Researcher: The target is a DUF4304 domain-containing protein from Exiguobacterium, possibly just one domain of it. Its sequence is: MGIVPVGNRKMMTQAIKKIIVPELRKQGFKGSYPHFRRKQDTHQELLMFYITKYSENFYIETGVIPLTGYLNSEGDLIPPNKVTVFSLKGNERFIVGSDVVANHDGMYFVMKGLSSEEKHEQLAEEAFTYLKTSEPDWIARCSEWYKKLYESFDEEDA

The starting binder, a three-helix miniprotein, is: VVEQALEAIRRAGRTAPTLPDALAVVRAAFKLVNDAYRAQGPDGVSDEDYLRLARVVYRMLRRFQ

This is the structural model for those sequences.
């Protein structure tokens, strides 16, 4: 057991807020750290930053919901302005870079051992570059899941 | 149970006066199906049944936009 170093988590959060968040807002995302939403014509994209419990890594999770909101397993409709990636089932969440072998289920950004604001900012720059260059891939995966779940019924009136 | 839940949701989509009224029916329908799943497992209520419920709800929601 260990106490998570407050400085490392704090520095990483500050770096993400300084380097990545403004660029997300330029790209149409709205919200506040760690949860962001970008509305599209047919759906809403969700994005969340997650720093692991022991501050060894962070990663970016994504998902997609209908514009009307997210229907959870209890039959509750969560409004679109309140849905976060945490609202989704695990198999509806996609880690950015999940087809990258380096970290199993997706790209992890390793923050263990970083000790300065400058090092954390360098990592945030790398993460943002990866997020931007991989955008077509993670959007495609979210869209495939969205089509599978939400659009397959357009052909039949129930 | 699933067919009853689907019909209740469809009827609510046609007849409920407000979205909250329709959503109350949806919540009740999901409770019935979830209770059946807890009692019978996947042999009684399948993943496909849950997908059918969700699809009917999302179609209903289009009418209340």
């Amino acid at each position: 057991m260990g106490i998570v170093p407050v400085g490392n988590r704090k520095m990483m959060t500050q770096a993400i807020k300084k380097i990545i968040v403004p660029e997300l807002r330029k790209q149409g995302f709205k919200g506040s750290y760690p949860h962001f939403r970008r509305k599209q014509d047919t759906h809403q994209e969700l994005l969340m930053f997650y720093i692991t419990k022991y501050s060894e890594n962070f990663y970016i999770e994504t998902g997609v919901i209908p514009l009307t909101g997210y229907l959870n397993s209890e039959g509750d409709l969560i409004p679109p302005n309140k849905v976060t990636v945490f609202s989704l089932k695990g198999n509806e969440r996609f880690i950015v870079g999940s087809d990258v072998v380096a970290n199993h289920d997706g790209m992890y950004f390793v923050m263990k051992g970083l000790s300065s604001e400058e090092k954390h900012e360098q990592l945030a720059e790398e993460a943002f570059t990866y997020l931007k260059t991989s955008e077509p891939d993670w959007i495609a995966r979210c869209s495939e899941w969205y089509k599978k779940l939400y659009e397959s019924f357009d052909e039949e009136d129930a | 149970v699933v067919e009853q839940a689907l019909e209740a949701i469809r009827r609510a989509g046609r007849t409920a006066p407000t979205l909250p009224d329709a959503l109350a029916v949806v919540r009740a329908a999901f409770k019935l199906v979830n209770d059946a799943y807890r009692a019978q497992g996947p042999d009684g209520v399948s993943d496909e049944d849950y997908l059918r419920l969700a699809r009917v709800v999302y179609r209903m929601l289009r009418r209340f936009q």

Where does it sit?

Modeller: Its second and third helices face the target's strands and loops from P66 to L77, and the helix and acidic tail from L149 to D157. All structures and binding changes here are computed predictions, not measurements.

Researcher: Mutations always refer to the binder. Round one is L23Y, in helix 2, where leucine rests against the target's L77. Is affinity likely to rise or fall?

Modeller: Likely to fall sharply. No reliable binding pose is predicted. Tyrosine may be too bulky or polar for this hydrophobic contact, so leucine stays.

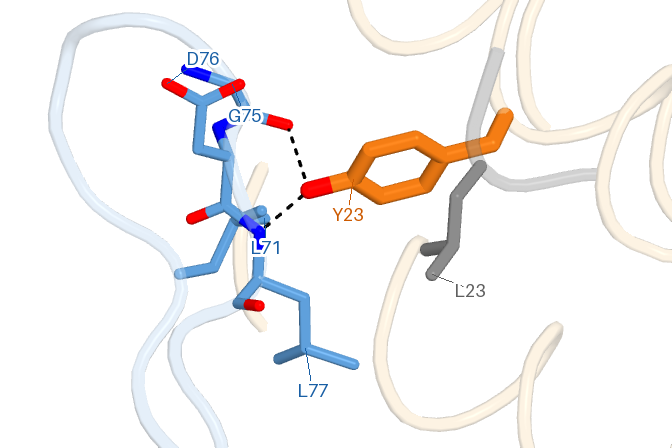
L23Y near target L71, G75, D76 and L77, with the old side chain gray, the new one orange and target residues blue. Dashes in these pictures mark polar contacts in a single prediction; the text counts only contacts that most of the models share.

Researcher: Next come R10F, N34S and Y58W. R10 has no lasting target contact, and N34 hydrogen-bonds to the target's S73 backbone. Y58, in helix 3, lies against target P66, L71, Y150 and F153 and hydrogen-bonds to the L71 backbone. Gain or loss?

Modeller: Seemingly a large loss, with no convincing modelled complex. Tryptophan might not fit tyrosine's niche, and serine might not reach S73, but the effects can't be separated.

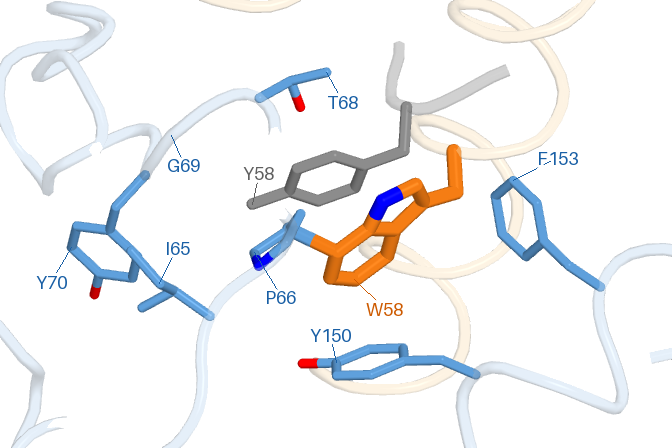
Y58W with target P66, T68, G69, Y150 and F153.

Researcher: Now L23Y with L51V and L61M. These leucines meet the target at L77, at L149, and at T68 and L77, respectively. Beneficial, detrimental or neutral?

Modeller: Strongly detrimental in the prediction, and the pose is uncertain. L23Y does that alone, so we learn little about the other two.

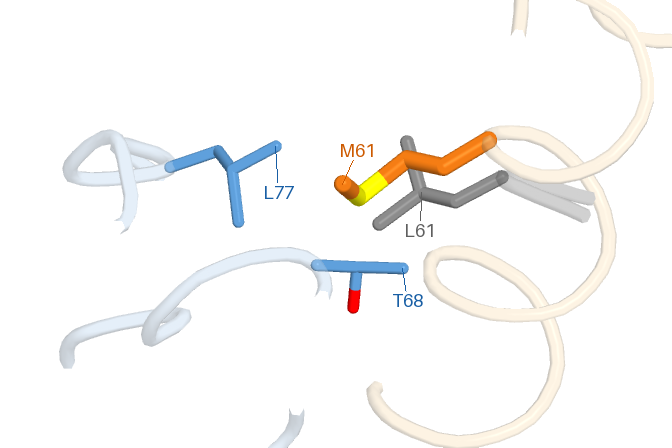
L61M with target T68 and L77.

Researcher: Take R27N, L51I and Y58F. R27 forms a salt bridge with target D76, L51 touches target L149, and Y58 has its ring contacts and hydrogen bond. What binding might we expect?

Modeller: Much poorer binding is expected, without a trustworthy pose. Phenylalanine lacks tyrosine's hydrogen-bonding hydroxyl, which could matter, but the other mutations may contribute. The starting design stands.

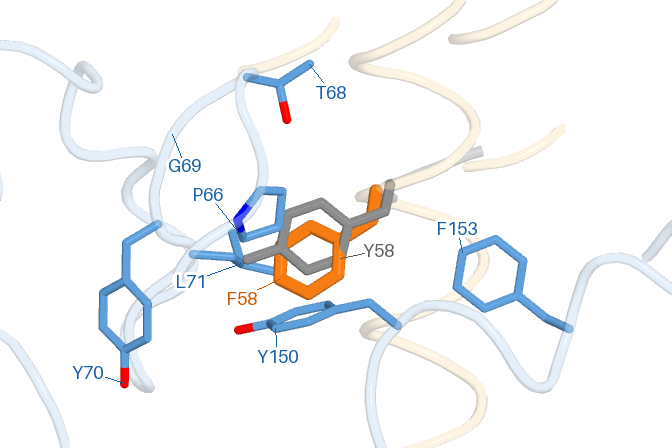
Y58F laid onto the earlier design's pose, with target P66, G69, L71, Y150 and F153.

Researcher: Assess V45I, Y50H and A54L. V45, in a loop, and Y50, in helix 3, have no consistent target contact. A54 grazes target L71.

Modeller: Likely to gain affinity, and this becomes the best design so far. H50 settles against target S73, I45 brushes it, and L54 meets target L71 and F153. The binder's F30 also reaches S73, D47 pairs with target K89, and Y58 hydrogen-bonds to the target's G69 backbone. The broader interface probably helps, though no single mutation can take the credit.

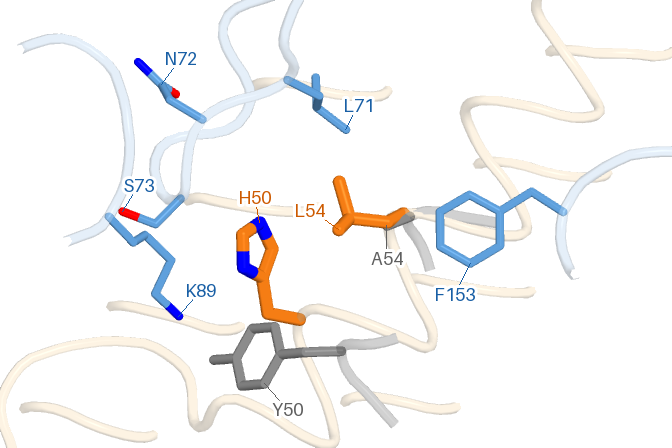
A54L and Y50H with target L71, N72, S73, K89 and F153.

Researcher: On that design, L23N replaces the leucine beside target L77. Is it a gain or a loss?

Modeller: Seemingly a heavy loss, with no dependable predicted pose. Asparagine is near leucine's size but polar. Together with the tyrosine result, this suggests the position needs a moderately sized, nonpolar side chain.

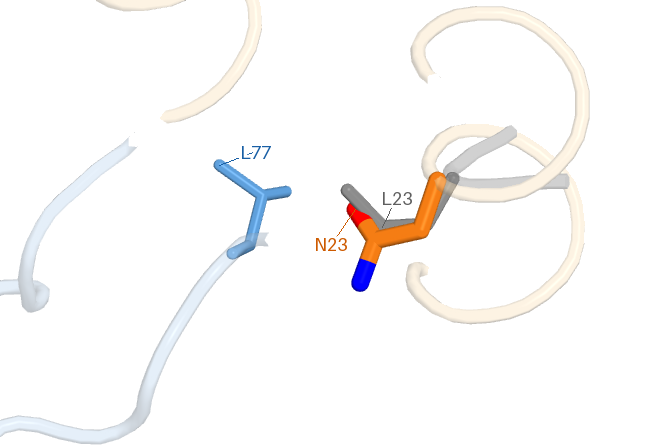
L23N with target L77.

Researcher: Choose a label for F30E, R55F and Q65Y. F30 covers target L71, S73, E74 and G75, R55 leans on target F153, and the terminal Q65 skims target T68.

Modeller: Predicted to be severely detrimental, with no clear docking arrangement. Swapping a broad ring for a negative charge beside target E74 is a plausible cause, although it isn't isolated.

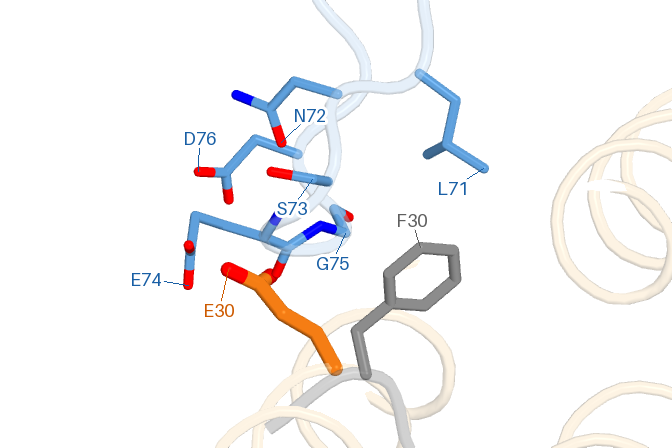
F30E laid onto the earlier design's pose, with target L71, S73, E74 and G75.

Researcher: Consider N34L, R59A and R62Q. N34 bonds to the target's S73 backbone. R59 bonds to the target's F153 backbone and pairs with E156, while R62 pairs with target D154. How might binding compare?

Modeller: It should be far weaker, and the model finds no credible pose. Losing these polar links together may be too much, but which matters most is unclear.

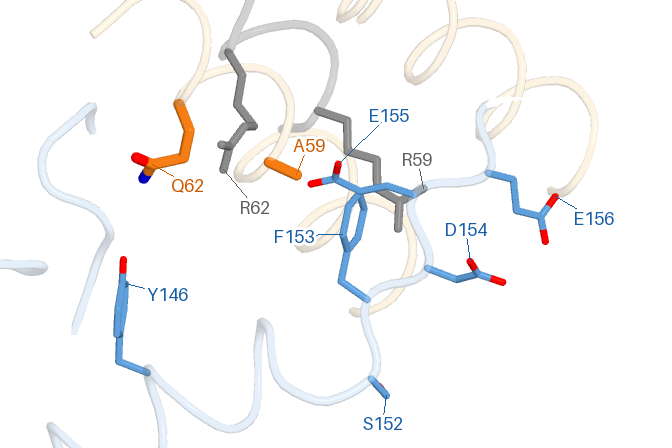
R59A and R62Q with target F153, D154, E155 and E156.

Researcher: L54A restores alanine where leucine lies against target L71 and F153. Which way is affinity likely to go?

Modeller: Likely up, giving a new best design so far. A54 only grazes L71, and the binder's V26 leaves target G75. However, I45 now sits against target S73, while D47 rests on target K89 and hydrogen-bonds to N91. The smaller residue may let helix 3 seat better. The earlier gain therefore seems to come from V45I, Y50H or both, which carry forward.

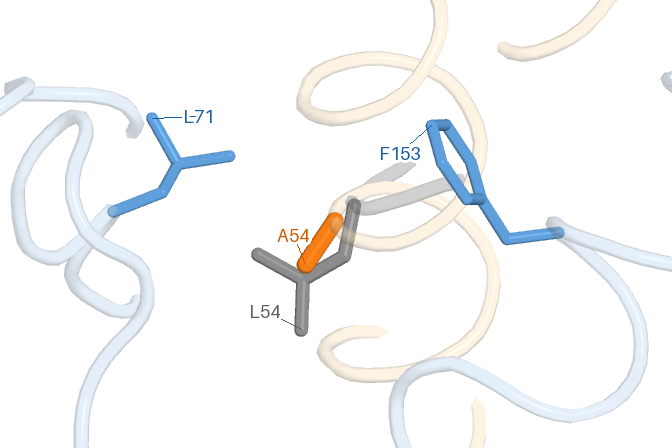
L54A with target L71 and F153.

Researcher: Next is R55I. This helix 3 arginine now hydrogen-bonds to the backbone of target K148 and L149 and lies along L149. Gain or loss?

Modeller: Seemingly neither; the prediction is a wash. Isoleucine touches target L149 and S152, and binder residues 50, 51 and 54 reach target W145. D47 loses its close fit with K89, and R62 with F153. New nonpolar contact may offset the losses. Arginine stays.

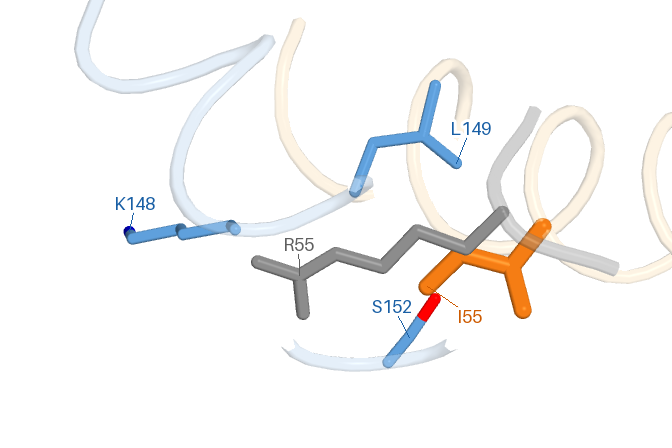
R55I with target K148, L149 and S152.

Researcher: And which label suits R55K, replacing that same arginine at target K148 and L149?

Modeller: Neutral, as modelled. Lysine instead lies against target F153 and forms a salt bridge with D157. This position seems able to trade partners at little cost, and the design is unchanged.

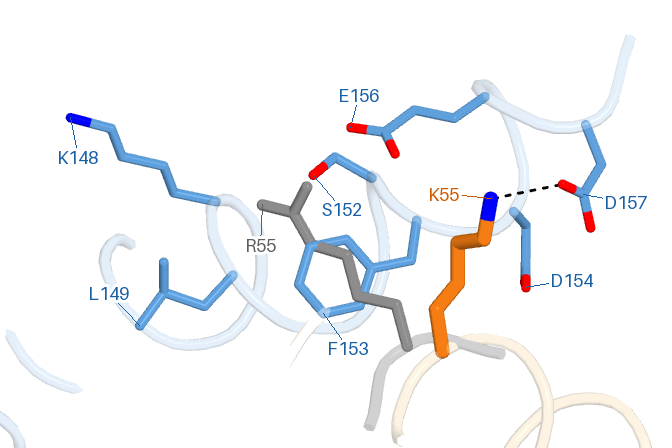
R55K with target K148, L149, F153 and D157.

Researcher: Now H50W. Histidine hydrogen-bonds to the backbone of target L71 and N72 and to K89, and nestles against N72 and S73. What is expected for binding?

Modeller: Far poorer binding is expected. Tryptophan only brushes S73. The binder's I45, D47 and Y58 lose their packing on target S73, K89 and L149, respectively, although R27 regains its salt bridge with D76. Histidine's compact ring can both donate and accept hydrogen bonds, which probably suits this polar spot better than tryptophan or the original tyrosine.

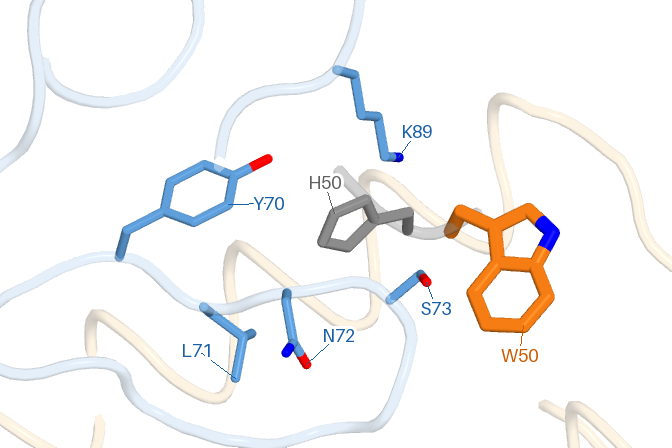
H50W with target L71, N72, S73 and K89.

Researcher: Assess R27A, in helix 2. In the best design so far, this arginine only skims target G75 and D76.

Modeller: Affinity probably holds. Alanine keeps a faint contact with G75, while the binder's R55 and R59 ease away from target L149 and F153. The arginine seems dispensable here, but removing it brings no predicted benefit, so it remains.

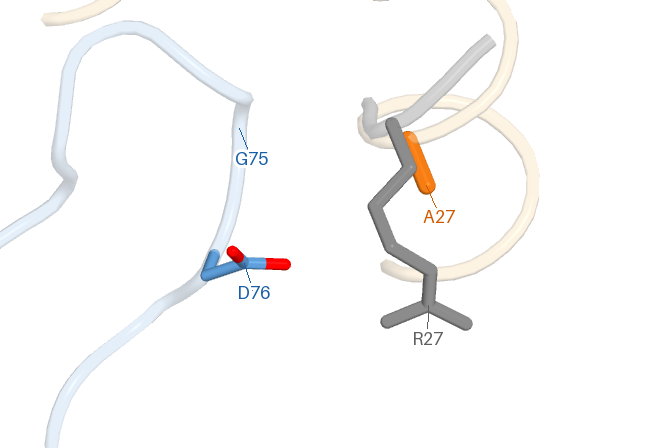
R27A with target G75 and D76.

Researcher: Take A5G, A28E and R62K. A5 and A28 make no regular target contact, and R62, late in helix 3, rests on target F153. Gain or loss?

Modeller: Seemingly a wash in predicted binding, so none carries forward. G5 and E28 stay clear of the target, K62 just reaches F153, and D47 fits less closely against target K89. Close contact between position 62 and F153 may matter little.

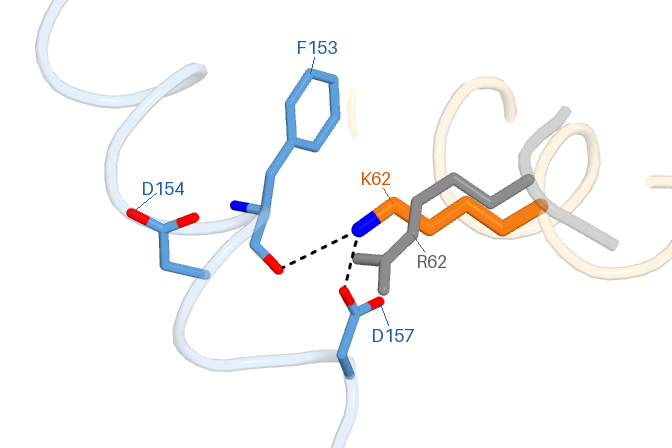
R62K with target F153, D154 and D157.

Researcher: Which label fits R55Q, Y58R and R62M? R55 holds target K148 and L149, and R62 meets F153. Y58 lies against target P66, L71 and L149 and bonds to the L71 backbone.

Modeller: Detrimental, by prediction. Q55 bonds to the L149 backbone and touches F153, but R58 keeps only P66, M62 has no stable contact, and the binder's R59 leaves F153. Since positions 55 and 62 tolerate other changes, I suspect the loss of tyrosine from its hydrophobic surroundings, though that isn't tested alone.

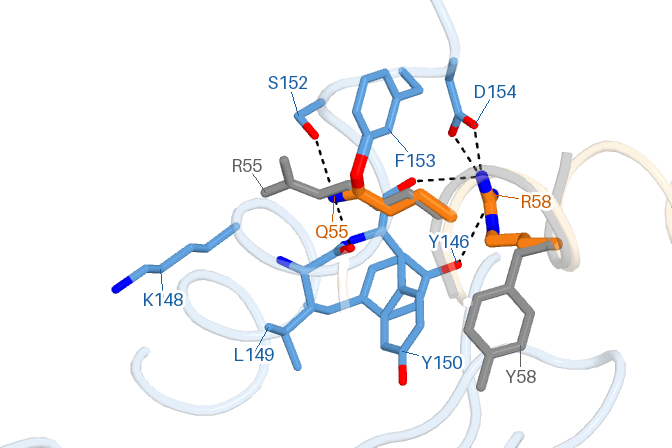
Y58R and R55Q with target K148, L149, Y150 and F153.

Researcher: Now F30T, N34V and L61E. F30 spans target L71 and S73 to G75, N34 bonds to the S73 backbone, and L61 touches target T68 and L77. How might this variant bind?

Modeller: It is expected to bind much more poorly. T30 keeps only G75, V34 touches E74 without the hydrogen bond, and E61 bonds to T68 but abandons L77. The binder's H50 also loses its bond to target N72, and D47 and R62 loosen from K89 and F153. Lost hydrophobic cover and backbone bonding probably outweigh the new contacts, but the blame can't be divided.

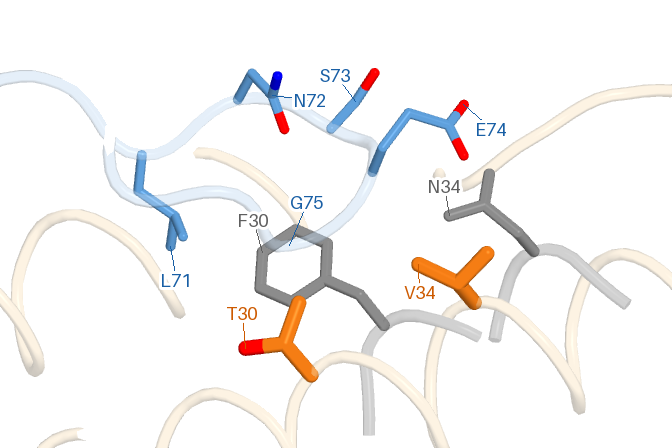
F30T and N34V with target L71, S73, E74 and G75.

Researcher: Assess Q4E, D21E and R62E. Q4, in helix 1, and D21, in helix 2, have no persistent target contact. R62 rests on target F153.

Modeller: Likely to gain affinity, and all three are kept. E4 and E21 remain off the interface, E62 grazes target Y150, and D47 fits less snugly against target K89 while keeping its salt bridge. The contacts don't explain the gain, and no mutation is isolated.

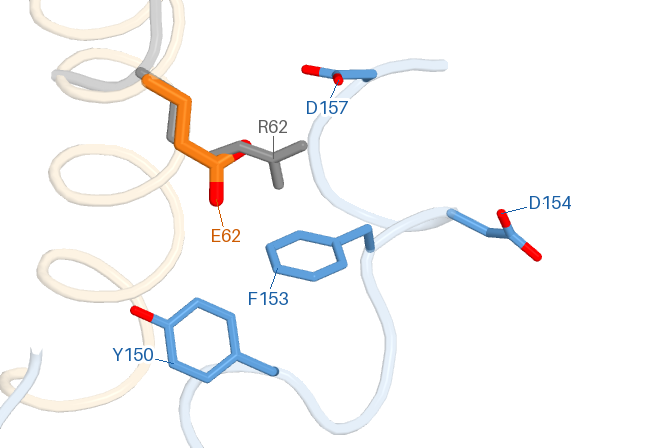
R62E with target Y150, F153, D154 and D157.

Researcher: Which design is best overall?

Modeller: That one, carrying Q4E, D21E, V45I, Y50H and R62E. It is predicted to bind far better than the start, with a confidently modelled interface. Its sequence is: VVEEALEAIRRAGRTAPTLPEALAVVRAAFKLVNDAYRAQGPDGISDEDHLRLARVVYRMLERFQ

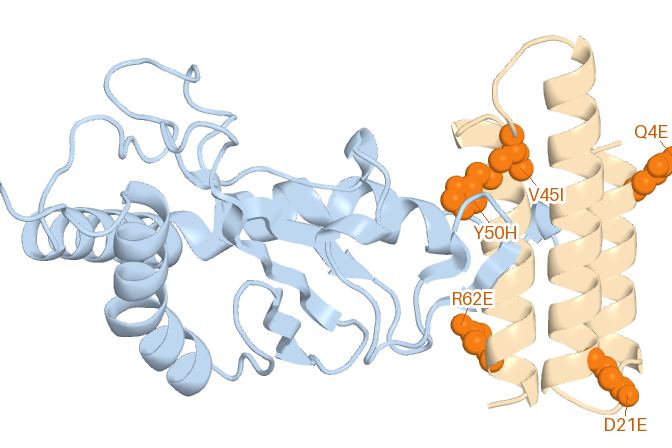
The final complex, with the target pale blue, the binder pale orange and side chains that differ from the start as orange spheres.

Researcher: So what does this target want from a binder?

Modeller: The predictions favor hydrophobic cover over its L71 and L77, with hydrogen bonds to the nearby backbone. The clearest evidence is for leucine at binder position 23 against L77, histidine at 50 bonding to L71, N72 and K89, and small alanine at 54.

They also favor F30 across target L71 to G75, N34 at the S73 backbone, Y58 among P66, L71 and L149, and L61 on L77, although these change only in combinations. Around them, the binder's I45 meets target S73, D47 engages K89 and N91, L51 rests on K148 and L149, and V57 on L71.

Positions 27, 55 and 62 look more forgiving, so salt bridges there seem optional. The predictions argue against tyrosine or asparagine at 23, tryptophan at 50 and extra bulk at 54, and, less directly, against replacing the rings at 30 and 58.